A nanobody against a paired amphipathic helix protein

An arginine stands beside a patch of hydrophobic side chains on the helices of our target, a paired amphipathic helix protein from Medicago truncatula. The binder is a 119-residue nanobody, with residues numbered sequentially along each chain. All structures and outcomes here are computed, and none has been checked by experiment.

Target sequence: MKPQKMKRIYANRPVVDYEYVARYVMKVKTRFQHAGHVYSSFLDILQMYRQKEKNLDEVIREVAILFQGHDDLIHEFANFLPLRG

Starting nanobody: QVQLQESGGGLVQAGGSLRLSCAASGSISSIIFMGWYRQAPGKLRELVAAIGLLDFTSYADSVKGRFTISRDNAKNTVYLQMNSLKAEDTAVYYCNALDFTSSGEKQYWGQGTQVTVSS

This is the structural model for those sequences.
Amino acid sequence: MKPQKMKRIYANRPVVDYEYVARYVMKVKTRFQHAGHVYSSFLDILQMYRQKEKNLDEVIREVAILFQGHDDLIHEFANFLPLRG
Amino acid sequence: QVQLQESGGGLVQAGGSLRLSCAASGSISSIIFMGWYRQAPGKLRELVAAIGLLDFTSYADSVKGRFTISRDNAKNTVYLQMNSLKAEDTAVYYCNALDFTSSGEKQYWGQGTQVTVSS
Repeated sequence: MKPQKMKRIYANRPVVDYEYVARYVMKVKTRFQHAGHVYSSFLDILQMYRQKEKNLDEVIREVAILFQGHDDLIHEFANFLPLRG
Repeated sequence: QVQLQESGGGLVQAGGSLRLSCAASGSISSIIFMGWYRQAPGKLRELVAAIGLLDFTSYADSVKGRFTISRDNAKNTVYLQMNSLKAEDTAVYYCNALDFTSSGEKQYWGQGTQVTVSS
């Protein structure tokens, strides 16, 4: 059955190092520089995930709501999702 | 304000295993990326393994299948399990962390731990 190989994430995913992460997070900060609570909420969501107060599905949903109207930020966030192999 | 403390390095025979640990302490806001880099004499520092947002992991090709990075978020600690060690893995291993605050990001490096693989 099944399982098909889910290779797209490996083949098309950028190399994620500290510079890539820093650039993305700073892009969020800059995009919302005049609505700074958005950036702070983003960091809070990530911290709650680290503290196990939110699961991955909650994070994905809340980030999509938080960045509503900013599809580029939402699509780029997907590069940080764990592989679901 | 954030200190990274590596441990677990040492001398091991080829084919052996070591487990490195890196604990972050101090004024920690939101560490969302931690990684291991290594530098051998005469070489540039290179990424070995990283764990980032939402537990995404990344590995250098030279260590895939042999090294595993993991994280204990309650302890702000990252681990590098190193199996099937080779002489080419001999290097100083540095822990790296990226912490984000409302004012920006801060990057931290540990002092390094020596790993020596003898034949």

In the starting model, CDR1 and nearby framework residues meet that arginine, target R50. CDR2 lies against target L46, Y49, F77 and F80, while binder F33 and CDR3 cover the helix carrying target Y18 and V21. Each mutant is built on the current lead and compared with it.

What happens with S to G at position 29 and I to P at position 32? Prediction: the pair is harmless, and the lead stays. Binder G29 makes a backbone hydrogen bond to target R50 as binder I31 loses one, and proline gives up the isoleucine's contact with target L46. That contact appears dispensable here.

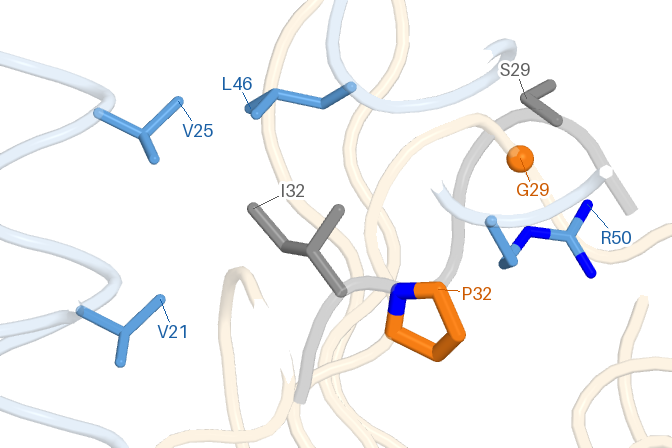
Binder swaps I to P at 32 and S to G at 29 near target V21, V25, L46 and R50, with old side chains gray, new ones orange and target residues blue. Dashes in these pictures mark polar contacts in a single prediction; some don't hold up in repeat predictions, and the text doesn't count them.

What about S to H at position 29 with L to Y at positions 53 and 54? Prediction: the mutant is expected to be a weaker binder. The leucines had rested against target L46, Y49, L56, F77 and F80. Larger, more polar tyrosines may fit poorly there, but the mutant has no reliable modelled placement to show it.

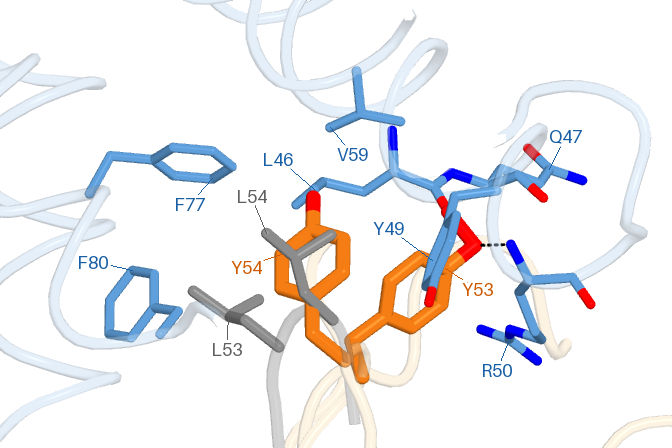
Binder swaps L to Y at 53 and 54, with target L46, Y49, F77 and F80.

How does L to Y at position 54 fare with S to G at position 58? Prediction: the calculation strongly disfavors it. Binder S58 had only grazed target V16, and again the binding geometry is uncertain. Tyrosine at 54 is the shared suspect, though neither mutant isolates it.

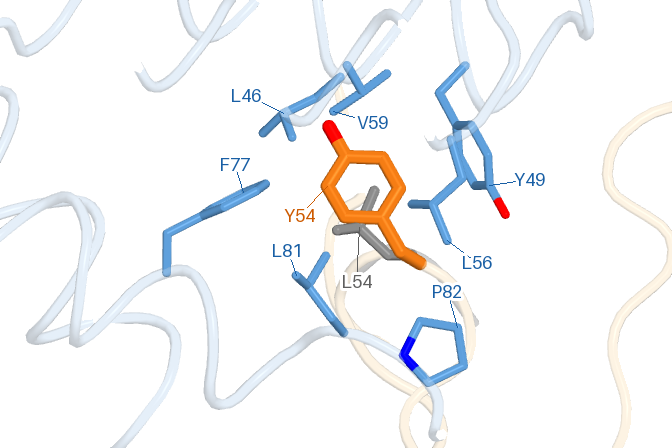
Binder swap L to Y at 54, with target Y49, L56 and F77.

What does Q to M at position 107 do? Prediction: it is harmless, leaving the lead unchanged. Methionine lies against target Y18 as glutamine did, and binder W109 joins in. The glutamine's amide seems unnecessary.

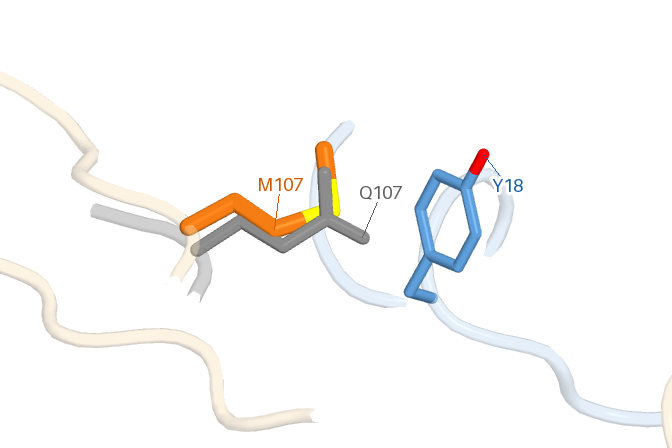
Binder swap Q to M at 107, with target Y18.

What follows from F to G at position 100 and S to Q at position 102? Prediction: the calculation is indifferent, so neither is kept. The binder loses its ring against target V21, A22, V25 and L43, but G100 and Q102 form backbone hydrogen bonds with target Y39 and K29, respectively. These may offset the lost packing.

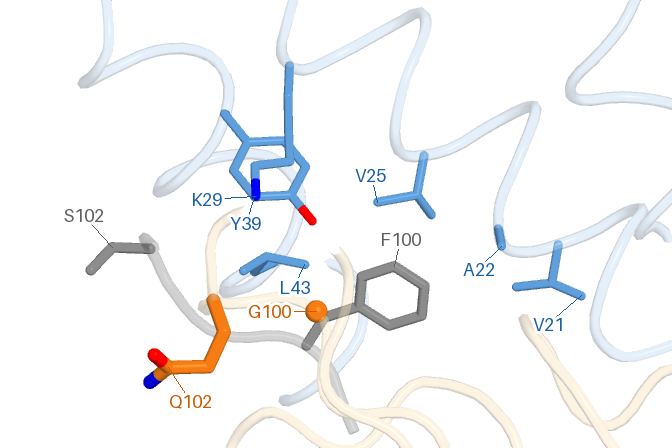
Binder swaps F to G at 100 and S to Q at 102, with target V25, K29 and Y39.

How about S to N at position 30 and F to R at position 56? Prediction: the pair is helpful and becomes the current lead. Binder N30 hydrogen-bonds to the backbone of target L43, where serine had only brushed target R50. Binder R56 keeps the phenylalanine's contacts with target V16 and F80, adds L81, and hydrogen-bonds to the backbone of P14 and N79. The new bonds may outweigh having the like charge of target R13 nearby, though neither swap is tested alone.

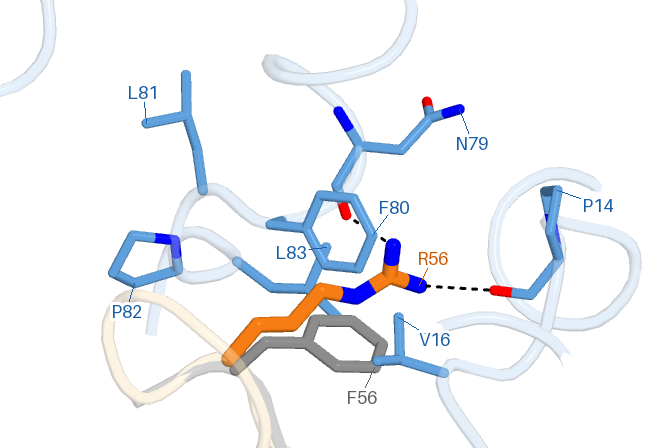
Binder swap F to R at 56, with target P14, V16, N79 and F80.

What is the effect of L to V at position 98? Prediction: it is harmful. Leucine spans target Y18, V21 and A22, whereas valine touches only Y18. The shorter side chain probably leaves a gap against the helix.

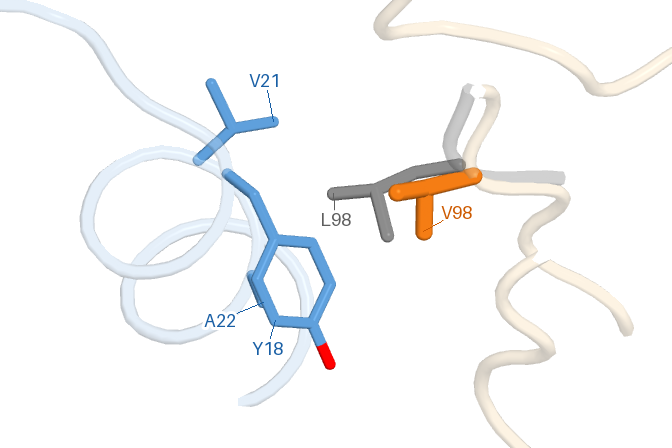
Binder swap L to V at 98, with target Y18, V21 and A22.

And S to L at position 58? Prediction: weaker binding is expected. In the current lead, this serine hydrogen-bonds to the backbone of target V16. Leucine trades that bond for contact with target V15 and D17, while binder R56 loses its hold on target P14 and V16. A small polar residue seems to suit this loop better.

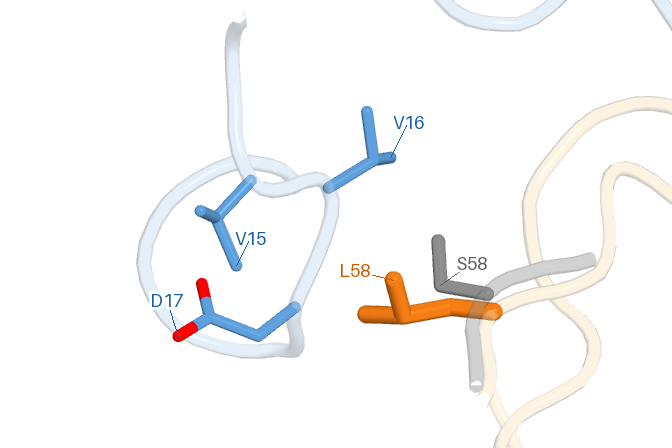
Binder swap S to L at 58, with target V15, V16 and D17.

What comes of S to L at position 29, L to M at position 54 and S to G at position 102? Prediction: the trio is disfavored by the calculation. Binder positions 29 and 102 remain marginal. Methionine reaches target L81 but loses L56, F80 and a backbone hydrogen bond with Y49, and binder N30 loses its bond too. Poorer fit at 54 is a plausible but unisolated cause.

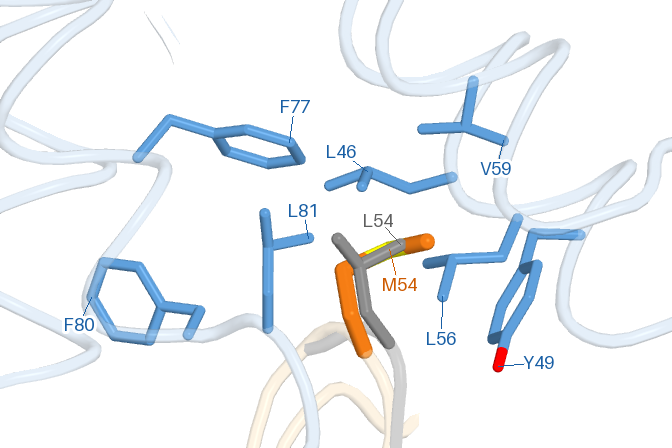
Binder swap L to M at 54, with target Y49, L56, F80 and L81.

How does F to V at position 100 compare? Prediction: it is favored, and this mutant takes over as the current lead. The ring had lain on target A22 and V25, while valine only skims V25 and L43. The contacts do not explain the gain.

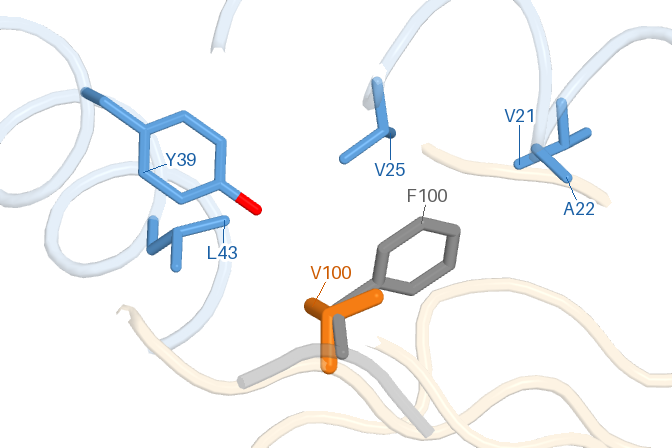
Binder swap F to V at 100, with target A22, V25 and L43.

What does L to F at position 54 bring? Prediction: the swap is harmful. The ring keeps the leucine's partners and adds target L46 and L81, but neighboring binder L53 loses target V21 and F80. Extra bulk may shift the loop, so touching more residues need not mean fitting better.

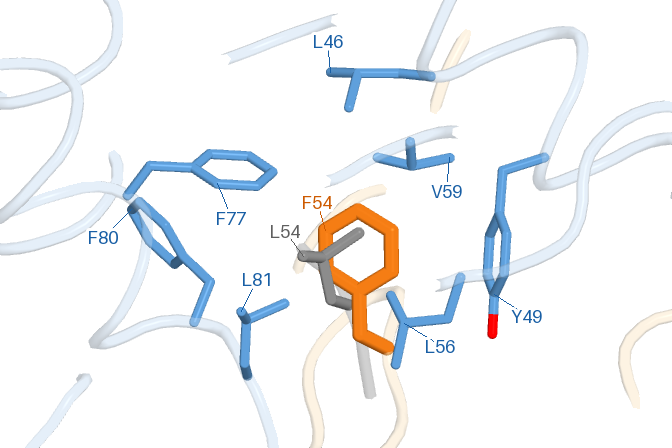
Binder swap L to F at 54, with target L46, Y49, F80 and L81.

What about I to D at position 32, V to F at position 100 and S to P at position 102? Prediction: this is expected to be a stronger binder, and all three swaps enter the current lead. Binder position 32 leaves target V21 and V25 to touch L46 and form a salt bridge with R50, which binder N30 now also hydrogen-bonds. The restored binder F100 covers target V21, A22, V25 and M26, while binder P102 remains peripheral. Charge pairing is an appealing explanation, but the credit belongs to the combination.

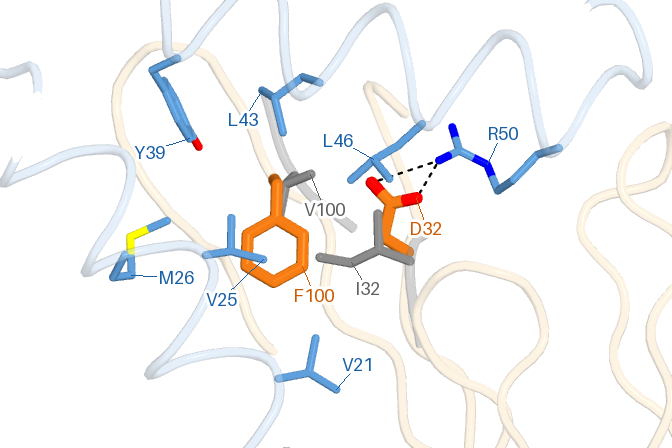
Binder swaps V to F at 100 and I to D at 32, with target V25, M26, L46 and R50.

What happens with D to P at position 32 and F to G at position 100? Prediction: together they are very harmful. Proline touches target V21 but forfeits the salt bridge, and glycine abandons the ring's packing. Binder Y37 and W109 also leave target Y18. Both replacements appeared in harmless mutants earlier, so their cost probably depends on the surrounding residues or on occurring together.

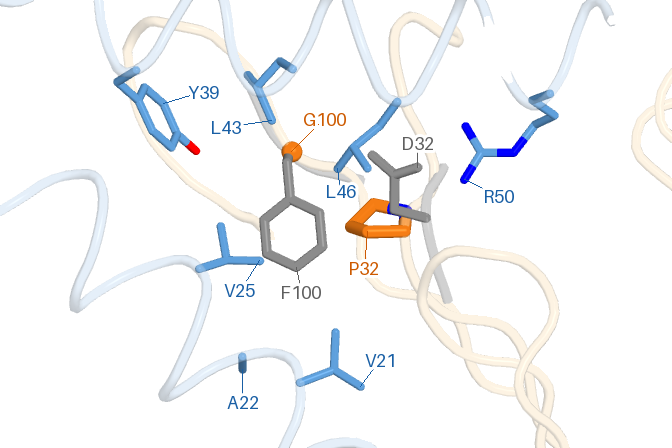
Binder swaps F to G at 100 and D to P at 32, with target V21, V25 and R50.

What does F to I at position 33 do? Prediction: a much weaker binder is expected. Isoleucine still touches target D17, Y18 and V21, but binder Y37 loses its hydrogen bond to the backbone of target Y18, and binder L53 loses target Y24. The flat ring may seat its neighbors in a way a branched chain cannot.

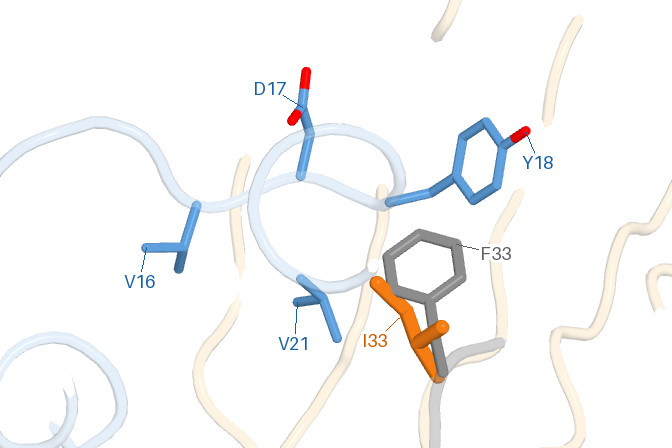
Binder swap F to I at 33, with target D17, Y18 and V21.

How does F to I at position 33 fare alongside L to F at position 54? Prediction: the calculation strongly disfavors the pair. Both new residues touch more of the target, yet binder N30 and D32 lose their bonds to target R50. Each swap was also disfavored alone.

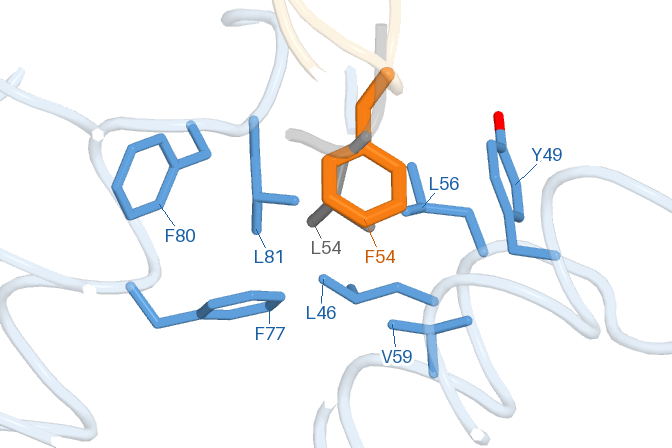
Binder swap L to F at 54, with target L46, Y49, F77 and F80.

What about N to S at position 30, F to I at position 33 and E to D at position 105? Prediction: the mutant is very harmful to binding. The shorter serine loses the hydrogen bond to target R50, and the shorter aspartate no longer reaches target M26. Isoleucine keeps the ring's partners, but its earlier result suggests it could explain the drop by itself.

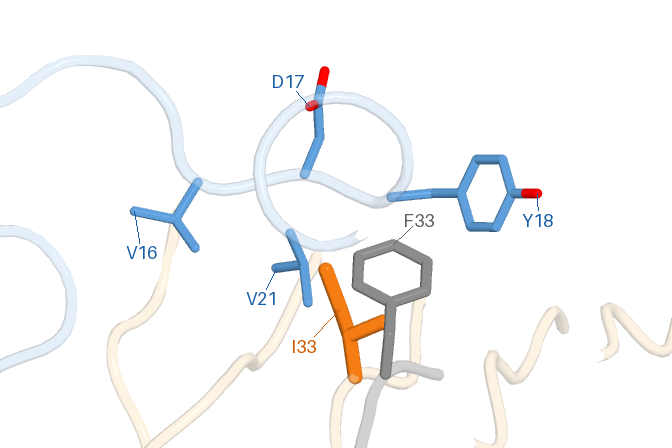
Binder swap F to I at 33, with target V16, D17, Y18 and V21.

The best design overall carries S to N at position 30, I to D at position 32, F to R at position 56 and S to P at position 102, with position 100 back to phenylalanine. It is predicted to bind far better than the start, and its modelled interface is confident.

Final nanobody: QVQLQESGGGLVQAGGSLRLSCAASGSISNIDFMGWYRQAPGKLRELVAAIGLLDRTSYADSVKGRFTISRDNAKNTVYLQMNSLKAEDTAVYYCNALDFTPSGEKQYWGQGTQVTVSS

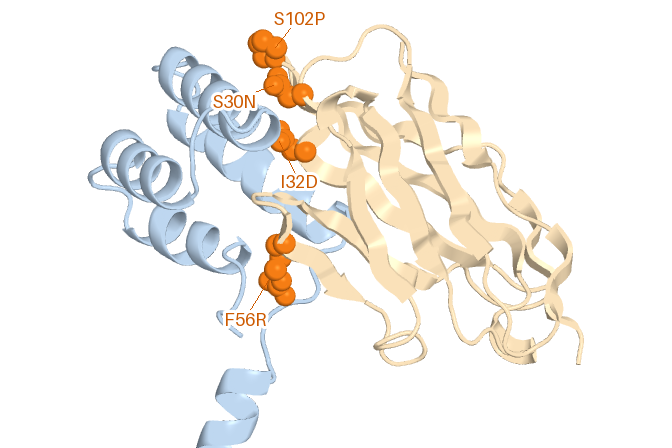
The whole final complex, with the target pale blue, the binder pale orange and side chains that differ from the start as orange spheres.

For this target, the predictions favor a closely fitted hydrophobic center with polar edges. Against target Y18 and V21, they favor an aromatic ring at binder 33 and leucine's reach at binder 98. Against target L46, Y49, F77 and F80, they favor leucines at binder 53 and 54, with the clearer evidence at 54. At the edges, the favored combinations place binder N30 and D32 by target R50, and binder R56 and S58 against the backbone around target P14 and V16. Binder position 100 depends on context, and 107 accepts methionine. The swaps to avoid are isoleucine at 33, aromatic bulk at 54, valine at 98, leucine at 58, and removing D32 and F100 together.